Engineer: The target is a SnoaL-like domain protein from Paracoccaceae.

Target sequence: MTTEEIAKKLCEHCRNHTEAQGLEELYAETAESIEAMSPEGQSPISKGRAAIQAKHDWWSEAMEVHSFDLEGPFVHDNQFAVVFDIDCTDKASGQRWHAKEVGLYVVSEGKIVKESFFMAPMG

Starting binder: GEEEMSEEEVRDGLNLVKTLIGAAREFKEKGDRKKFRKAISLAFGIAVYLYAKDPSVREEVREMLWQARELVREQ

Predicted starting complex, target first:
């Protein structure tokens, strides 16, 4: 698959809430995920598909999602970006979070090998 | 203080700006003005942030900002 094909499939999985399937189809086994923010004393890095899946599972149980939109993909060479607009509530604390994040994805040998997240400027 | 980004965060930020500028160029070539403006606006925002946060990449960021401005000027 080309970078553009991977990018489109990733966005489709996100829109359809089939991210677990996308992880198996599109990501290298050794892919790394780097979060924009992490709890103090914890690494923002998840190494390997199993760790990324575990993070997604935790998040899905921890959050109540009110709305989810994305914009993209923005593709160039072997990388692409997607902007996520997420409105959710942390079930344990009751804290509401509405923010935009930009995901940057690096493709190598037909698979995503790295994803990095950034807080997007609001406005 | 500890306001500096890590080397990896800076590299990933620069890669993001490069990717957005490249995507913007393609959207402009296709005539997709809405997506062009979105990509370029995001690229500017991130580039300005990197320029302010990490003096060591200022020259590289300045070159990227110049490229982004040239894309906006072209007809």
């Amino acid at each position: 698959m080309t970078t553009e094909e991977i990018a489109k499939k990733l966005c489709e999985h996100c829109r359809n809430h089939t991210e677990a399937q996308g992880l198996e189809e599109l990501y290298a086994e050794t892919a790394e995920s780097i979060e924009a923010m992490s709890p103090e004393g914890q690494s923002p890095i998840s190494k390997g598909r199993a760790a990324i899946q575990a993070k997604h599972d935790w998040w899905s149980e921890a959050m109540e999602v009110h709305s989810f939109d994305l914009e993209g993909p923005f593709v160039h060479d072997n990388q692409f970006a997607v902007v996520f607009d997420i409105d959710c509530t942390d079930k344990a604390s009751g804290q509401r979070w509405h923010a935009k994040e930009v995901g940057l994805y690096v493709v190598s040998e037909g698979k995503i090998v790295k994803e990095s997240f950034f807080m997007a400027p609001m406005g | 203080g500890e306001e500096e980004m890590s080397e990896e965060e800076v590299r990933d930020g620069l890669n993001l700006v490069k990717t957005l500028i490249g995507a913007a160029r393609e959207f402009k070539e296709k005539g997709d003005r809405k997506k062009f403006r979105k990509a370029i606006s995001l690229a500017f925002g991130i580039a300005v942030y990197l320029y302010a946060k990490d003096p060591s990449v200022r020259e590289e960021v300045r070159e990227m900002l110049w490229q982004a401005r040239e894309l906006v000027r072209e007809q």

Analyst: All structures and binding effects here are computed, and none has been checked by experiment.

Engineer: The binder's Leu16, in helix 1, rests against the target's Val102, Leu104 and Phe118. Would Leu16 to Asn hurt its grip?

Analyst: Yes, predicted binding is much weaker, with no reliable placement on the target. A polar amide probably suits this hydrophobic patch poorly. The starting design remains the template, the best design so far.

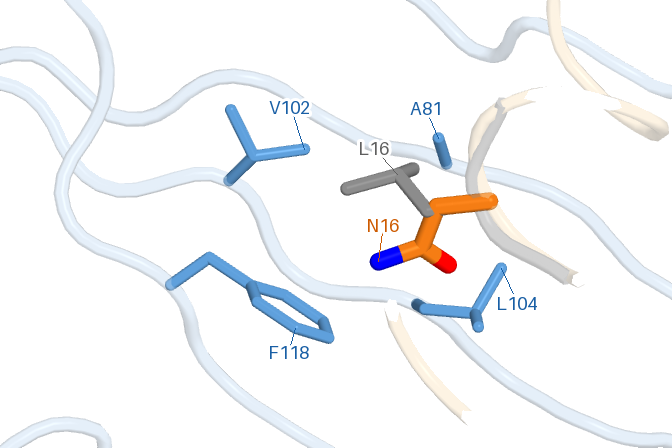
Leu16 to Asn overlaid on the template's pose, with the old side chain gray, the new one orange, and target Val102, Leu104 and Phe118 blue. Here and below, any dashes link polar atoms that lie close in one sampled model; the description keeps to bonds found in a majority of the models.

Engineer: Binder Leu20 touches target Phe74, and Gly22 grazes target His76. In helix 2, Lys38 meets Phe74 and forms a salt bridge with target Glu71. Is complex formation favoured by Leu20 to Ile, Gly22 to Arg and Lys38 to Ala?

Analyst: It is strongly disfavoured in the prediction, and the binder's position becomes uncertain. Alanine cannot keep the salt bridge, and arginine may crowd the interface, but their effects cannot be separated.

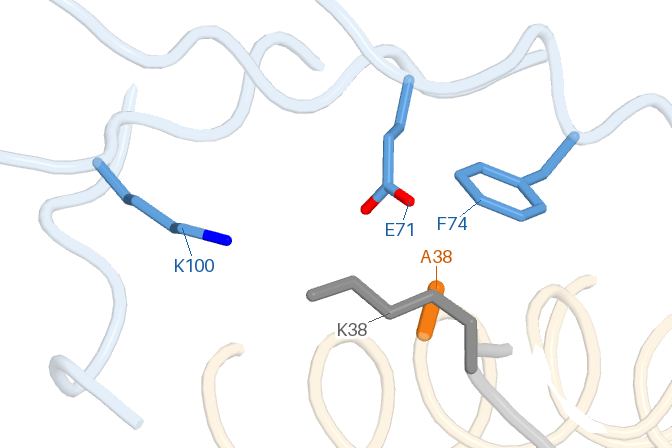
Lys38 to Ala, with target Glu71, Phe74 and Lys100.

Engineer: Binder Glu8 and Asp12 pair with target Lys114, Asp12 hydrogen-bonds to target Ser116, and Ala23 touches target Phe74. Do Glu8 to Tyr, Asp12 to Ile and Ala23 to Phe leave affinity intact?

Analyst: No, predicted affinity drops sharply, and no dependable complex emerges. Removing both acidic partners of Lys114 is a plausible cause, though bulk at position 23 may contribute.

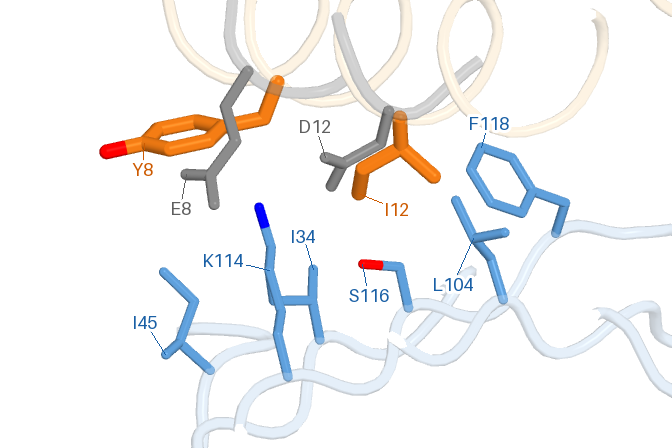
Asp12 to Ile and Glu8 to Tyr overlaid on the template's pose, with target Lys114, Ser116 and Phe118.

Engineer: Binder Asn15 skims target Gln79 and Leu104, Leu16 covers the hydrophobic patch, and Phe27 meets target Phe74. Briefly, what do Asn15 to Tyr, Leu16 to Ala and Phe27 to Ile do to binding?

Analyst: They greatly impair it in the model. Tyr15 hydrogen-bonds to Gln79, and other hydrogen bonds appear, but Ala16 and Ile27 hardly reach the target. Binder Glu8 also loses its salt bridge, and Asp12 its hydrogen bond. The new bonds apparently cannot offset these losses.

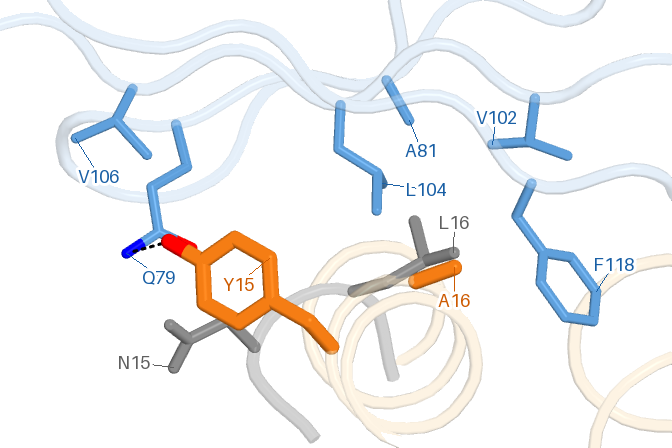
Leu16 to Ala and Asn15 to Tyr, with target Gln79, Val102, Leu104 and Phe118.

Engineer: Leu42, in the binder's helix 2, only brushes target Val83 and Val102. Does Leu42 to Gly lose or gain affinity relative to the template?

Analyst: It loses a great deal of predicted affinity and has no trustworthy binding mode. Such light contacts do not explain that; glycine may destabilize the helix.

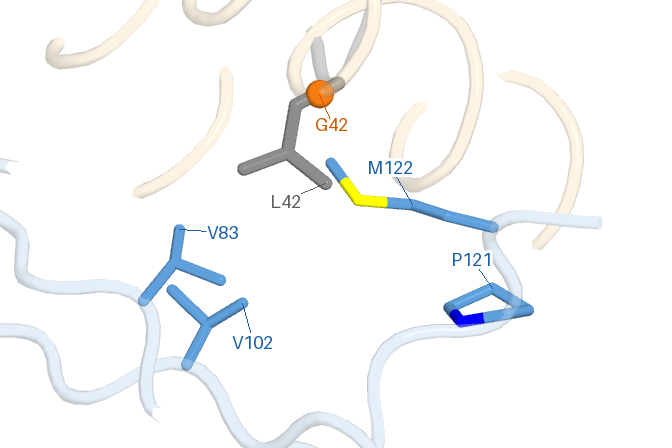
Leu42 to Gly, with target Val83, Val102 and Pro121.

Engineer: Binder Asn15 and Gly22 touch the target lightly, while Leu20 leans on its Phe74. Would Asn15 to Asp, Leu20 to Phe and Gly22 to Ala make a stronger or weaker binder?

Analyst: Much weaker, as modelled. Phe20 keeps Phe74 and adds target Ala81, Val83 and Val102, while Ala22 meets target His76. However, binder Thr19 loses its packing against target Gln79 and Leu104. The added bulk may shift helix 1, so extra contacts need not mean a better fit.

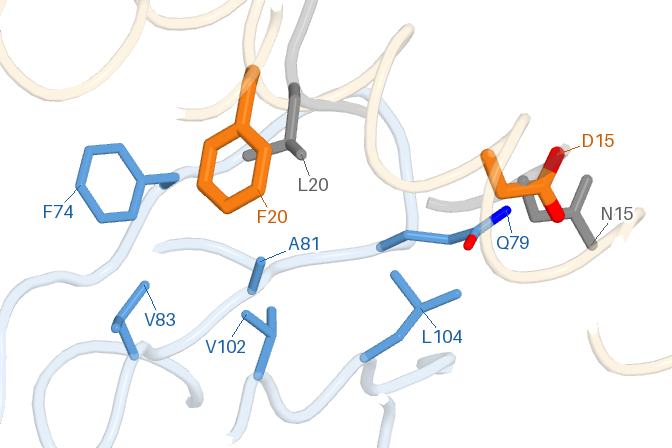
Leu20 to Phe and Asn15 to Asp, with target Phe74, Gln79, Val83 and Val102.

Engineer: Binder Thr19 sits against target Gln79, Phe80 and Leu104, Leu16 fills the neighbouring patch, and Glu8 pairs with target Lys114. Would Glu8 to Arg, Leu16 to Val and Thr19 to Ser hurt the grip?

Analyst: Yes, binding is expected to weaken severely, with no clear docking position. Arginine could repel Lys114, and the two smaller side chains may leave gaps.

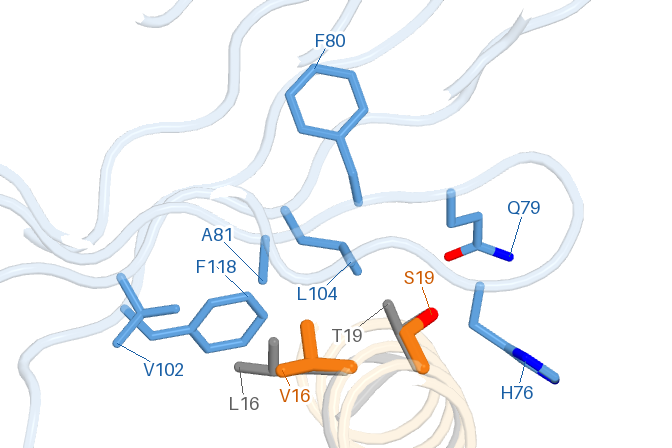
Thr19 to Ser and Leu16 to Val overlaid on the template's pose, with target Gln79, Phe80, Leu104 and Phe118.

Engineer: Ile46, in the binder's helix 2, makes no lasting target contact. Is complex formation favoured or disfavoured by Ile46 to Phe?

Analyst: Favoured, according to the prediction. Phe46 lies against target Val102, Phe118, Met119 and Pro121. The ring seems to reach a hydrophobic surface beyond isoleucine's span. This variant becomes the template.

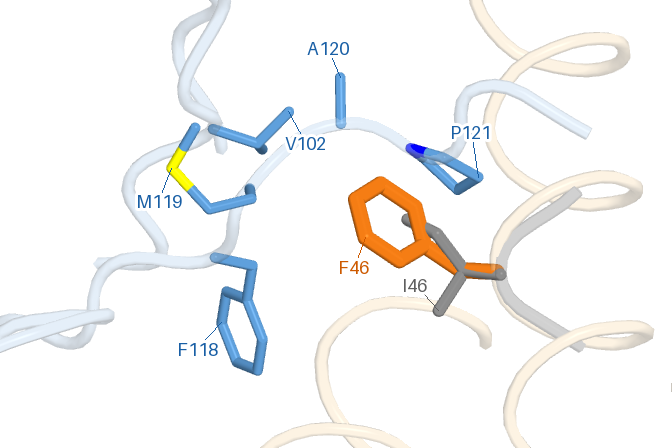
Ile46 to Phe, with target Val102, Phe118, Met119 and Pro121.

Engineer: With that ring resting on the surface around target Phe118, does Phe46 to Leu leave affinity intact?

Analyst: No, computed affinity drops. Like isoleucine, leucine makes no persistent contact, suggesting that this position needs the ring's reach or flat shape as well as hydrophobicity. Phe46 stays.

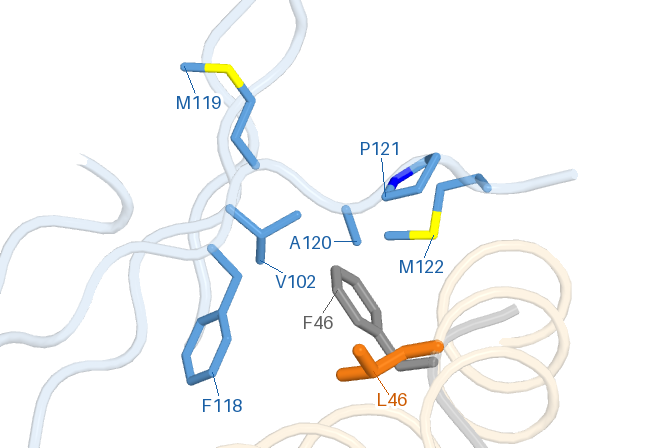
Phe46 to Leu, with target Val102, Phe118, Met119 and Pro121.

Engineer: Binder Ala23 touches target Phe74, Leu42 grazes target Val83, and Phe46 holds the surface just described. How do Ala23 to Arg, Leu42 to Pro and Phe46 to Ile affect binding?

Analyst: They impair predicted binding heavily, leaving no credible arrangement. Isoleucine reverses the earlier gain, proline may distort helix 2, and arginine may crowd Phe74. Each one's share is unknown.

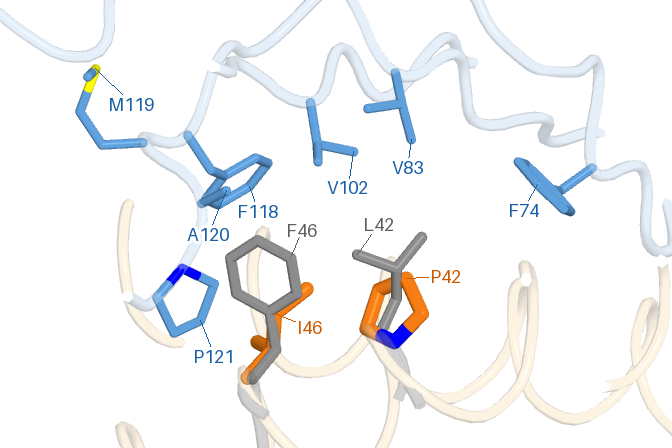
Phe46 to Ile and Leu42 to Pro overlaid on the template's pose, with target Val83, Val102, Phe118 and Pro121.

Engineer: Binder Asn15 and Thr19 both contact target Gln79, with Thr19 also meeting target Phe80 and Leu104. Val48, in helix 2, has no regular target partner. Do Asn15 to Asp, Thr19 to Val and Val48 to Arg lose or gain affinity?

Analyst: The variant gains predicted affinity, and all three substitutions enter the template. Val19 keeps threonine's contacts and adds target His76, although binder Glu26 loses its hydrogen bond to that histidine. Asp15 touches only lightly, and Arg48 stays off the interface. Replacing a hydroxyl with a methyl at position 19 may improve packing without adding bulk, but that change is not isolated.

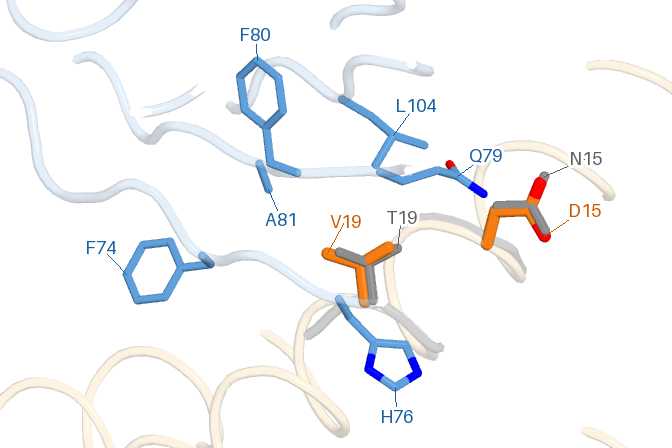
Thr19 to Val and Asn15 to Asp, with target His76, Gln79, Phe80 and Leu104.

Engineer: Binder Val19 now nestles among those target residues, while Gly22 skims target Val75 and His76, and Glu26 brushes Val75. Would Val19 to Leu, Gly22 to Thr and Glu26 to Trp give a stronger or weaker binder?

Analyst: Far weaker in the prediction, with no settled position on the target. All three residues grow along one helix face, possibly overfilling the space near His76.

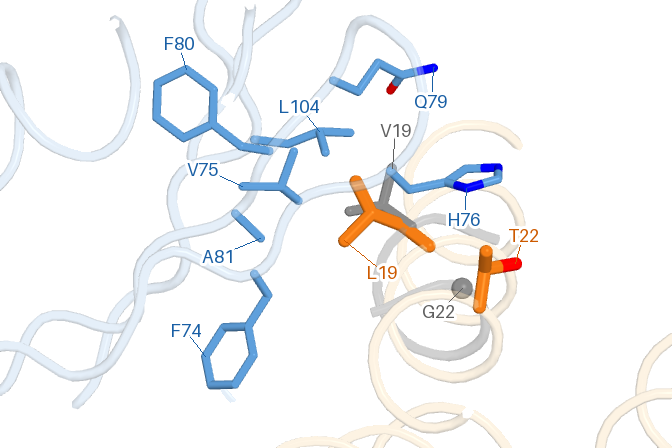
Val19 to Leu and Gly22 to Thr, with target Val75, His76, Gln79 and Leu104.

Engineer: Lys35, in the binder's helix 2, just reaches target Phe74. Would Lys35 to Glu hurt the grip?

Analyst: No, predicted binding holds about steady, and Glu35 makes the same faint contact. Binder Lys38 loses its salt bridge to target Glu71 but also escapes the like charge of target Lys100, so those effects may cancel. The template keeps Lys35.

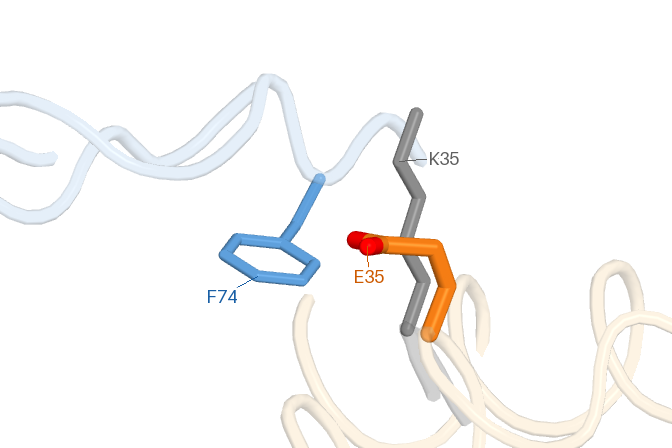
Lys35 to Glu, with target Phe74.

Engineer: Binder Val19 contacts target His76, Gln79, Phe80 and Leu104. Is complex formation favoured or disfavoured by Val19 to Leu alone?

Analyst: Disfavoured in the model, so Val19 stays. Leucine keeps Gln79 and Phe80 but trades His76 and Leu104 for target Phe74. Binder Glu26 regains its hydrogen bond to His76, apparently without compensating. Compact valine probably fits this space better.

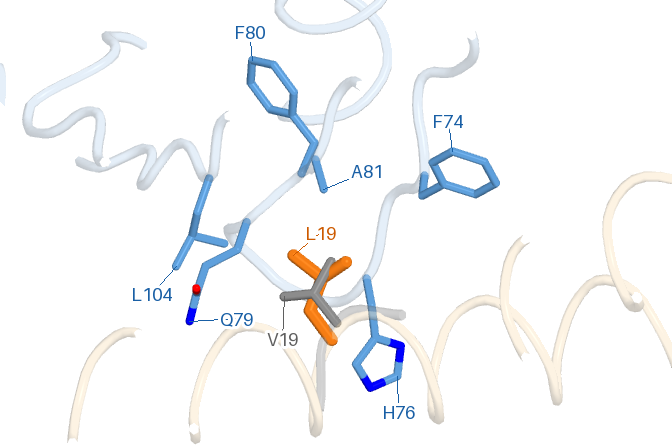
Val19 to Leu, with target Phe74, His76, Gln79, Phe80 and Leu104.

Engineer: Binder Lys18 grazes target His76, while Arg33 and Tyr49 in helix 2 lack stable target contacts. Do Lys18 to Arg, Arg33 to Ser and Tyr49 to Phe leave affinity intact?

Analyst: Yes, predicted affinity is about the same, probably because the interface scarcely changes. Arg18 still grazes His76, and the other two remain uninvolved. None is carried forward.

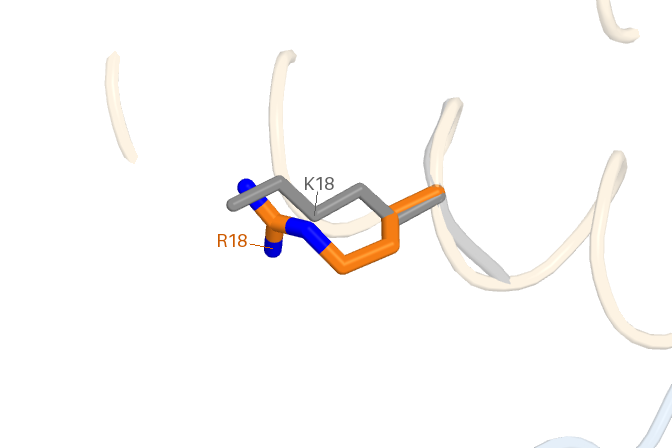
Lys18 to Arg, with no target residue close enough to draw.

Engineer: Leu65, in the binder's helix 3, has no consistent target contact. Briefly, Leu65 to Met and binding?

Analyst: No appreciable effect is predicted. Methionine does not engage the target either, which likely explains it. The template is unchanged.

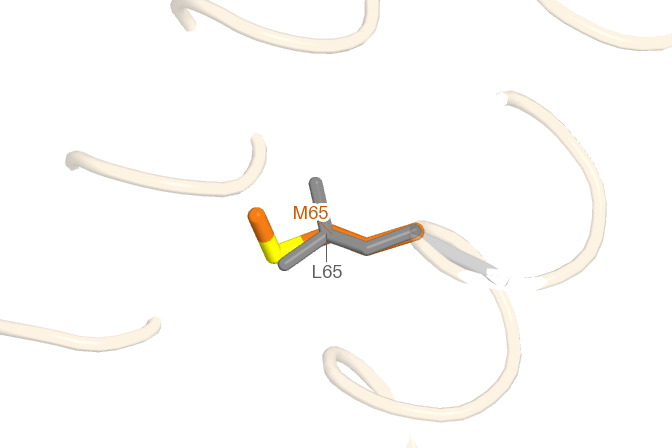
Leu65 to Met, with no target residue near enough to show.

Engineer: Which design is best overall?

Analyst: The one carrying Asn15 to Asp, Thr19 to Val, Ile46 to Phe and Val48 to Arg, which is predicted to bind better than the start and has a confidently modelled interface.

Final binder: GEEEMSEEEVRDGLDLVKVLIGAAREFKEKGDRKKFRKAISLAFGFARYLYAKDPSVREEVREMLWQARELVREQ

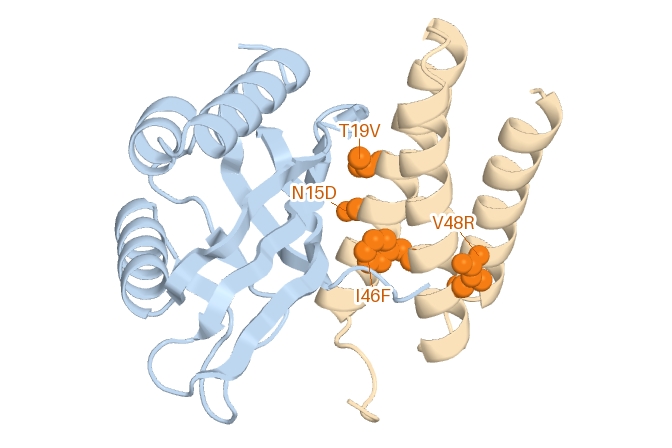
The final complex, with the target pale blue, the binder pale orange and side chains that differ from the start as orange spheres.

Engineer: What does this target want from a binder?

Analyst: The predictions favour closely fitted hydrophobic side chains against its strands. Single substitutions support binder Leu16 on target Val102, Leu104 and Phe118, an aromatic ring at 46 reaching target Met119 and Pro121, and valine over leucine at 19. Binder Leu20, Ala23, Phe27, Lys38 and Ala39 surround target Phe74.

Acidic residues at binder positions 8 and 12 complement target Lys114, though the evidence comes only from combined substitutions. The salt bridge from binder Lys38 appears less important.

The predictions argue against polar asparagine at 16, isoleucine or leucine at 46, and helix breakers at 42. More tentatively, they discourage extra bulk at 22 and 23, where small residues may let helix 1 lie close to the target.